Student: Which surface of the target does this nanobody cover?

Tutor: It covers a patch of strands, flanking helices and a long loop on the staphylobilin-producing heme oxygenase of Staphylococcus haemolyticus. All structures and outcomes here are a model's predictions, plausible but unverified by measurement.

Student: The target sequence is: MFVVTNRITVKKGFAEKMAPRFTKGGKIEALQGFHKIEVWKVTRDHENEDMYVNTWWETEKDFEAWTKSDAFKEAHQNRDKTSSESSPVISSEIVKATVLSTLN

The starting nanobody is: QVQLQESGGGLVQAGGSLRLSCTTSGRTDDIYDISWFRQAPGEEREFVGAIRLDLDLIDYADSVKGRFTISRDNAKNTFYLQMNSLKTEDTAVYYCAASTGFDFTGRSVYDYWGQGTQVTVSS

Both are numbered sequentially, without an antibody scheme. What would you expect from Gly106Pro in the binder's CDR3?

Tutor: Expect roughly unchanged binding. Glycine only grazes target Phe22, while proline rests against target Ile8, Val89 and Ser92. The added contact brings no clear gain, so the parent, meaning the best design so far, stays.

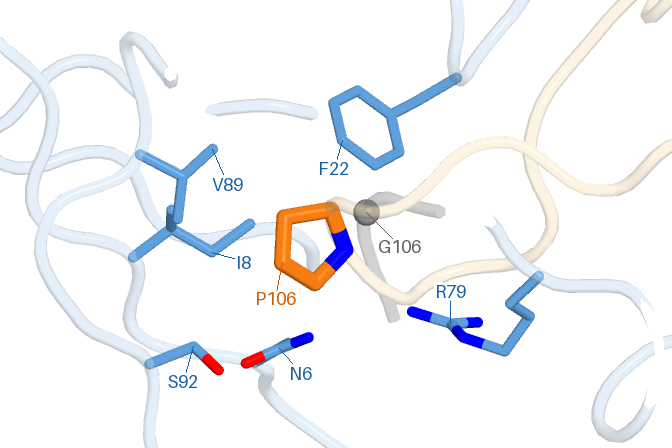
Gly106Pro near target Ile8, Phe22, Val89 and Ser92, with the old side chain gray, the new one orange and target residues blue. Only one of the repeated predictions is pictured each time, with dashes for its possible hydrogen bonds; the text follows the consensus of the predictions, so the two can differ.

Student: Is the Arg52Tyr mutant, in CDR2, predicted to bind more strongly?

Tutor: No, it is predicted to bind more weakly. Arginine forms a salt bridge with target Asp80, despite lying near the target's positive Arg21. Tyrosine instead hydrogen-bonds to target Arg79, and the binder shifts. Losing the charge pair probably outweighs any relief from repulsion.

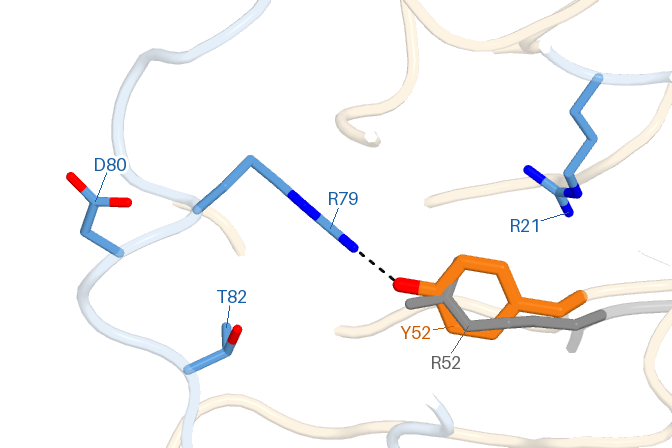
Arg52Tyr near target Arg21, Arg79 and Asp80.

Student: Does Phe104Leu with Thr105Tyr, in CDR3, weaken or strengthen the grip?

Tutor: Neither, the modelled grip is essentially unchanged. Leucine keeps phenylalanine's backbone hydrogen bond to target Asn6 and contact with Trp66, adding Phe72 and His76. Tyrosine lies against target Asn6, Ser92 and Ile94, where threonine hardly reaches Asn6. However, the binder moves and its Arg107 leaves target Arg79.

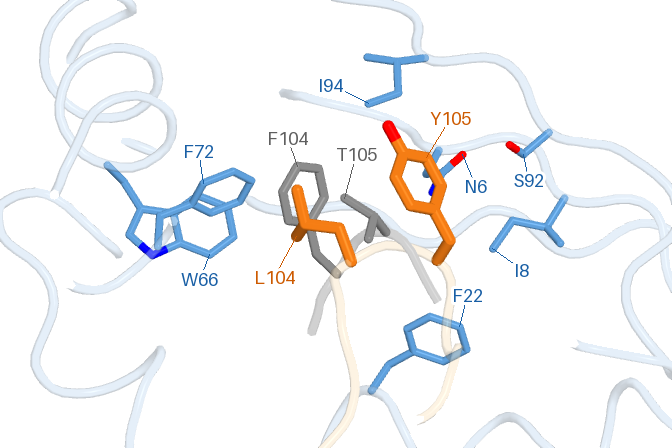
Phe104Leu and Thr105Tyr near target Asn6, Trp66, Phe72 and Ile94.

Student: What would you expect from Phe104Ile with Thr105Gly?

Tutor: Expect slightly weaker binding. Isoleucine holds target Asn6 and Trp66 and adds Phe63, while glycine only skims the surface and the binder repositions. Glycine may loosen the loop, but this mutant cannot separate the two edits.

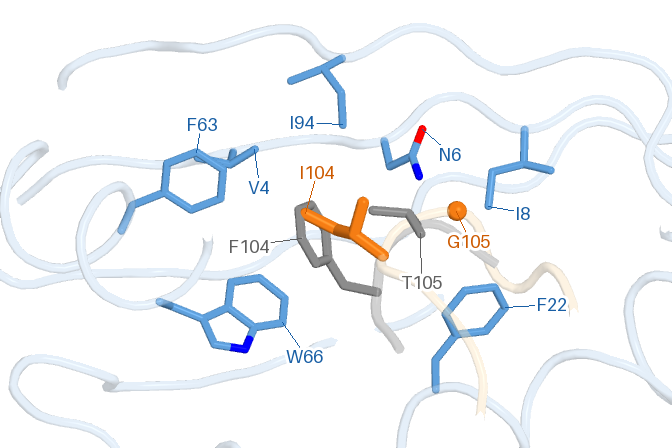
Phe104Ile and Thr105Gly near target Asn6, Phe63 and Trp66.

Student: Is Tyr32Asp in CDR1, with Asp59Tyr in CDR2, predicted to bind more strongly?

Tutor: No, it appears comparable in the model. Position 32 trades a hydrogen bond to target Lys24 for a salt bridge and also engages Arg21. Position 59 still touches target Ser86 but loses its hydrogen bond. In the shifted pose, gain and loss may cancel.

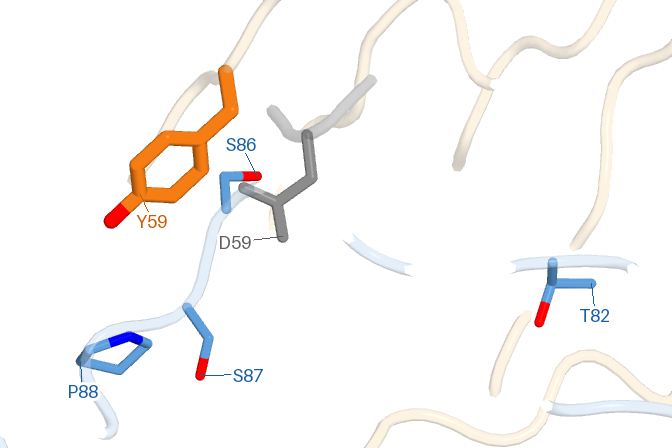
Asp59Tyr near target Thr82, Ser86 and Pro88.

Student: Does Phe102Tyr with Thr105Tyr, in CDR3, weaken or strengthen the grip?

Tutor: It strengthens the predicted grip, and this mutant becomes the parent. Phe102 contacts target Arg21; tyrosine adds Met18, Phe22 and a backbone-to-backbone hydrogen bond with Arg21. Tyr105 reaches target Thr67 and Ile94, and binder Phe104 settles against target Val4, Thr5 and Asn6. The whole loop seems better seated, though neither edit earns the credit alone.

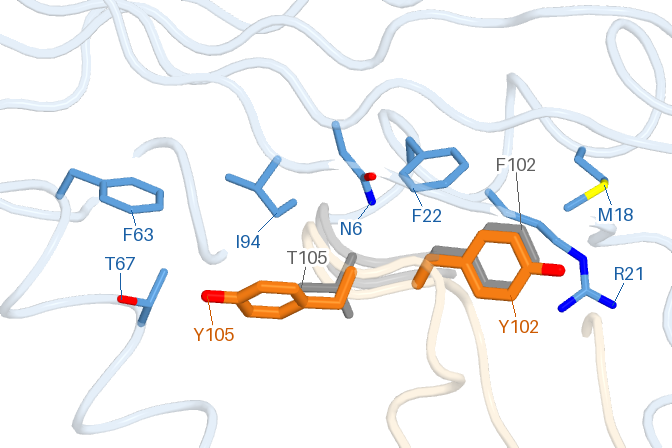
Phe102Tyr and Thr105Tyr near target Met18, Arg21, Phe22, Thr67 and Ile94.

Student: What would you expect if Thr100Arg and Phe104Leu were applied to this parent's CDR3?

Tutor: Expect similar binding, so neither is kept. Arginine, like threonine, only brushes the target around Lys24. Leucine retains target Thr55, Phe63, Trp66 and the Asn6 hydrogen bond, but gives up phenylalanine's other strand contacts, which seem dispensable here.

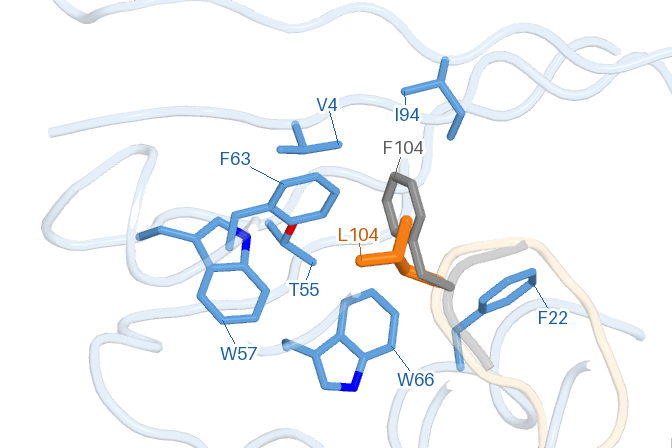
Phe104Leu near target Val4, Thr55, Phe63 and Trp66.

Student: Is Phe104Ile alone predicted to bind more strongly?

Tutor: Yes, the prediction is slightly stronger, and Ile104 joins the parent. It keeps the same partners as leucine, while binder Arg107 gains target Ala75. Its branching near the backbone may suit the loop, but the contacts do not clearly explain its edge over phenylalanine.

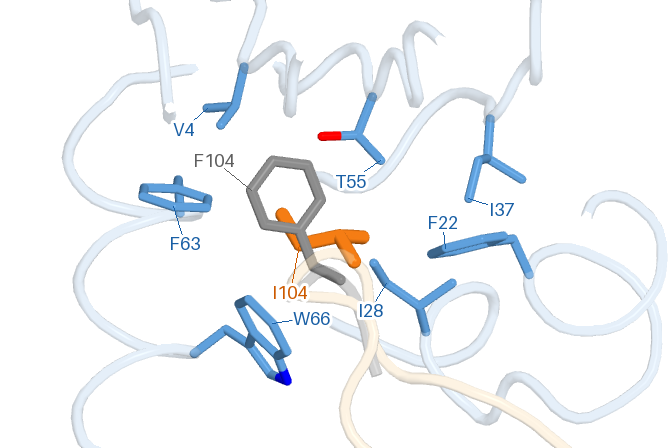
Phe104Ile near target Thr55, Phe63 and Trp66.

Student: Does Tyr32Ala with the reversal Ile104Phe weaken or strengthen the grip?

Tutor: It weakens the modelled grip. Alanine still touches target Arg21 but lacks tyrosine's backbone hydrogen bond to it. Phenylalanine regains its strand contacts, yet the binder shifts, breaking salt bridges from its Asp33 to target Arg21 and its Arg52 to target Asp80. Those losses may outweigh the packing.

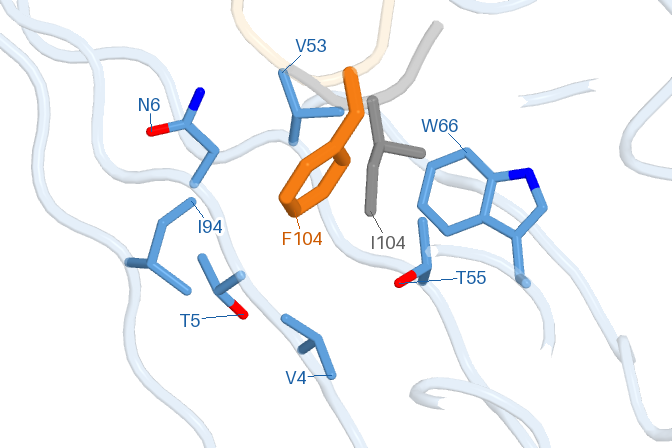
Ile104Phe near target Val4, Asn6, Val53 and Trp66.

Student: What would you expect from Tyr32Ala with Thr100Ser?

Tutor: Expect little change, leaving the parent in place. Alanine has only glancing contact with target Arg21, and serine stays as marginal near target Lys24 as threonine. This suggests that the ring at binder position 32 is not essential.

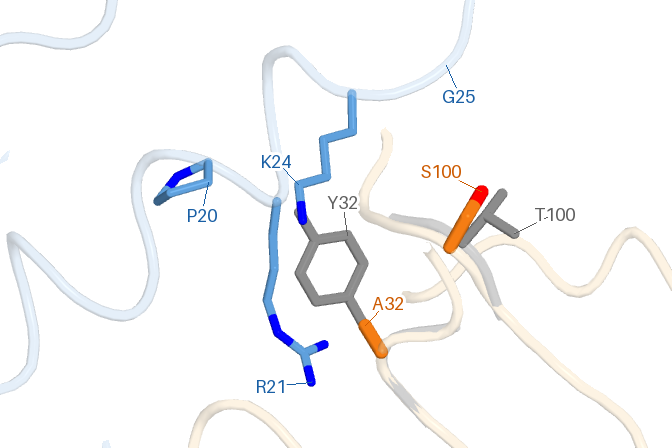
Tyr32Ala and Thr100Ser near target Pro20, Arg21, Lys24 and Gly25.

Student: Is the Tyr105Asn mutant predicted to bind more strongly?

Tutor: No, predicted binding is far weaker. In the parent, tyrosine lies against target Trp66, Phe72 and Ile94. Asparagine exchanges these for a hydrogen bond to target Asn6, and binder Ile104 loses target Phe63. A polar amide seems a poor match for this hydrophobic patch.

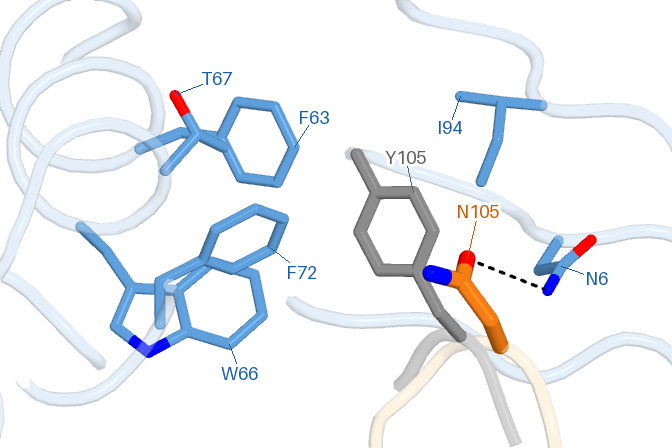
Tyr105Asn near target Asn6, Trp66, Phe72 and Ile94.

Student: Does Asp103Ser with Tyr105Thr, in CDR3, weaken or strengthen the grip?

Tutor: Neither, the computed grip is about the same. Serine touches target Trp66 as aspartate does. Threonine loses target Phe72 and Ile94 but keeps Trp66 and makes a backbone hydrogen bond to Asn6. Retaining Trp66 may distinguish it from asparagine, although Ser103 could be compensating.

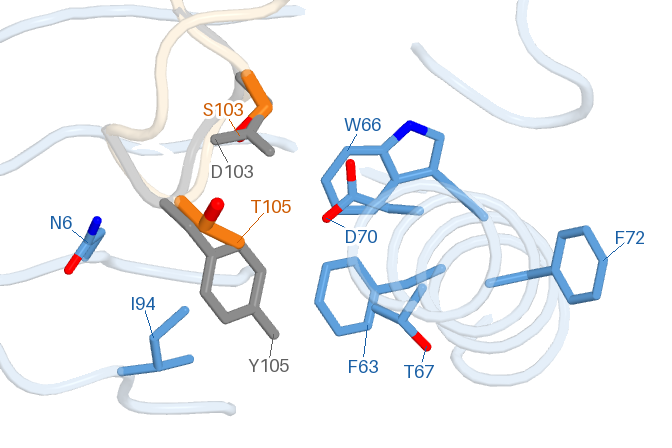
Asp103Ser and Tyr105Thr near target Asn6, Trp66 and Phe72.

Student: What would you expect from Asp103Val with Arg107Ile, also in CDR3?

Tutor: Expect much weaker binding. Valine adds target Phe72 to Trp66, while isoleucine keeps target Ala75 and His76 and swaps Phe72 for Arg79. Binder Arg52 also loses its salt bridge to target Asp80. Removing both charges may unsettle the interface, but neither edit is isolated.

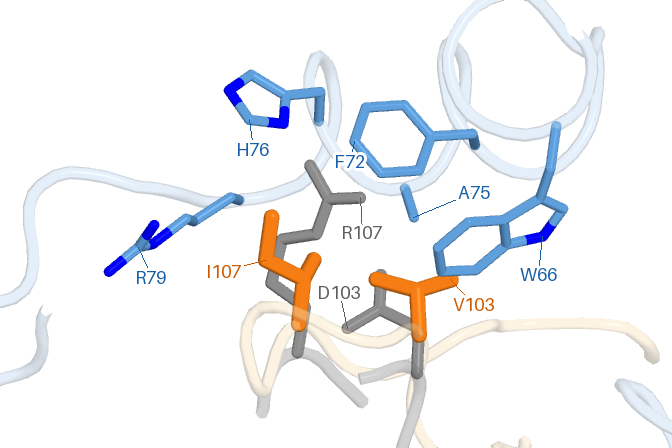
Asp103Val and Arg107Ile near target Trp66, Phe72, Ala75, His76 and Arg79.

Student: Is Leu57Trp in CDR2, with Ser108His in CDR3, predicted to bind more strongly?

Tutor: No, the prediction is comparable. Tryptophan keeps leucine's contacts with target Phe14 and Pro88 and hydrogen-bonds to the Ser86 backbone. Histidine hydrogen-bonds to target Asp80, which serine scarcely reaches. Meanwhile binder Leu55 loses target Met18 and Arg21, perhaps offsetting those gains.

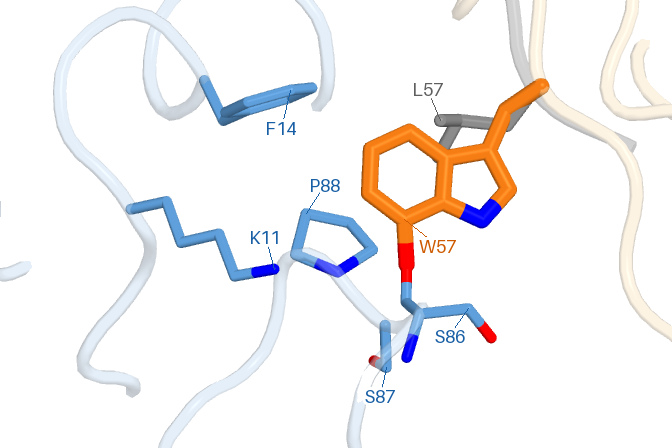
Leu57Trp near target Phe14, Ser86, Ser87 and Pro88.

Student: Does Asp33Trp in CDR1, with Ile104Leu, weaken or strengthen the grip?

Tutor: It greatly weakens the predicted grip. The model cannot place this mutant reliably, so its contacts are unknown. Since leucine is tolerated at 104 in earlier mutants, suspicion falls on the bulky tryptophan, which cannot form aspartate's salt bridge with target Arg21.

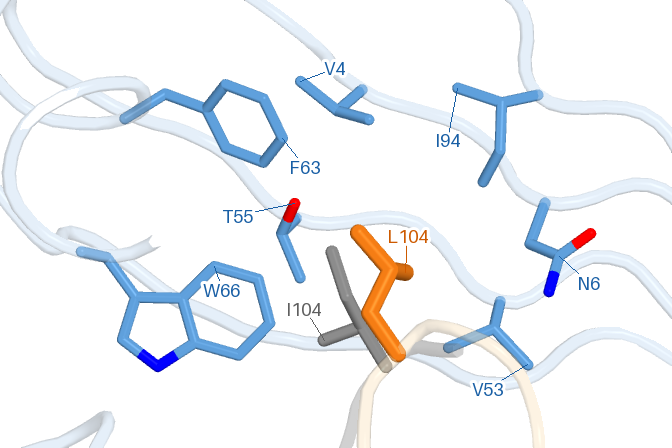
Ile104Leu with target Asn6, Thr55, Phe63 and Trp66.

Student: What would you expect from Gly101Asp with Ile104Leu, both in CDR3?

Tutor: Expect far weaker binding. Glycine just grazes target Arg21, whereas aspartate forms a salt bridge with target Lys27. Leucine trades target Phe63 for Ile28. The binder moves, and its Tyr32, Phe37 and Phe47 lose their packing against target Arg21, Asn78 and Asp80, respectively. The new charge pair may pull it out of position.

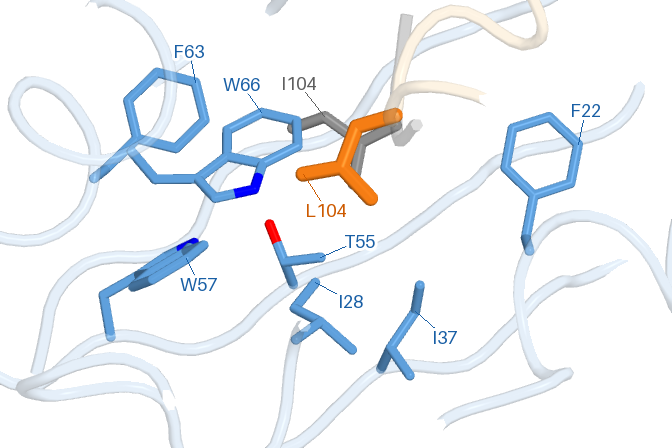
Ile104Leu near target Ile28, Thr55, Phe63 and Trp66.

Student: Is Thr100Arg with Gly106Leu predicted to bind more strongly?

Tutor: Yes, predicted binding is stronger, and both edits are kept. Where threonine and glycine make little contact, arginine hydrogen-bonds to the backbone of target Gly25, and leucine nestles against target Ile8, Phe22 and Val89. Filling that hydrophobic space plausibly helps, though the edits come together. Proline at 106 gives no gain on the starting design, perhaps because it is rigid and misses Phe22.

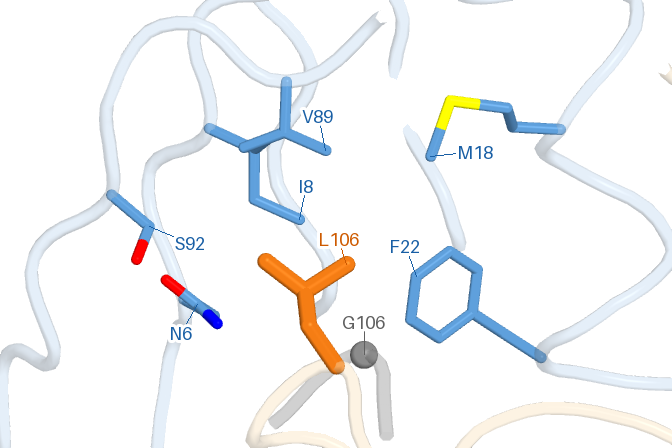
Gly106Leu near target Ile8, Phe22 and Val89.

Student: Which design is best overall?

Tutor: The one carrying Thr100Arg, Phe102Tyr, Phe104Ile, Thr105Tyr and Gly106Leu. It is predicted to bind far better than the start, with a confidently modelled interface.

Its sequence is: QVQLQESGGGLVQAGGSLRLSCTTSGRTDDIYDISWFRQAPGEEREFVGAIRLDLDLIDYADSVKGRFTISRDNAKNTFYLQMNSLKTEDTAVYYCAASRGYDIYLRSVYDYWGQGTQVTVSS

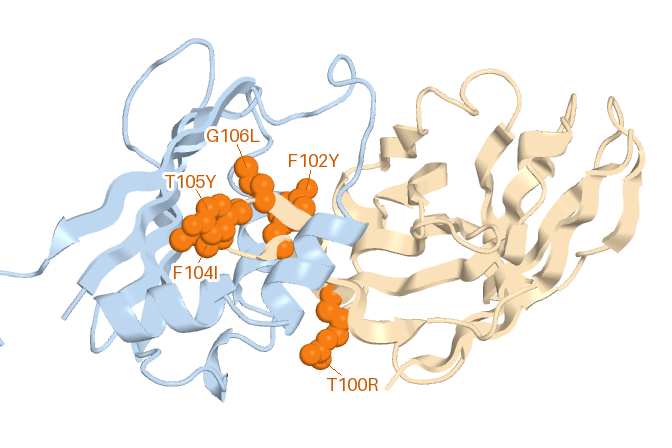
The whole final complex, with the target pale blue, the binder pale orange and side chains that differ from the start as orange spheres.

Student: So what does this target want from a binder?

Tutor: The predictions favor a CDR3 with a hydrophobic center. That means tyrosine at 102 against target Arg21 and Phe22, a nonpolar residue at 104 beside target Trp66 with its backbone bonded to Asn6, tyrosine at 105 against target Trp66, Phe72 and Ile94, and leucine at 106 against target Ile8, Phe22 and Val89. Isoleucine has a slight edge at 104, and threonine can serve at 105 alongside Ser103.

Around that center, they favor complementary charges: binder Asp33 and Asp54 with target Arg21, binder Arg52 with target Asp80, and binder Asp111 with target Lys27. They disfavor tyrosine at 52, asparagine at 105, and making 103 and 107 hydrophobic together. Tryptophan at 33 and aspartate at 101 also look risky, though each appears only with Leu104. Extra contacts seem worth little when they displace the ones already holding the binder in place.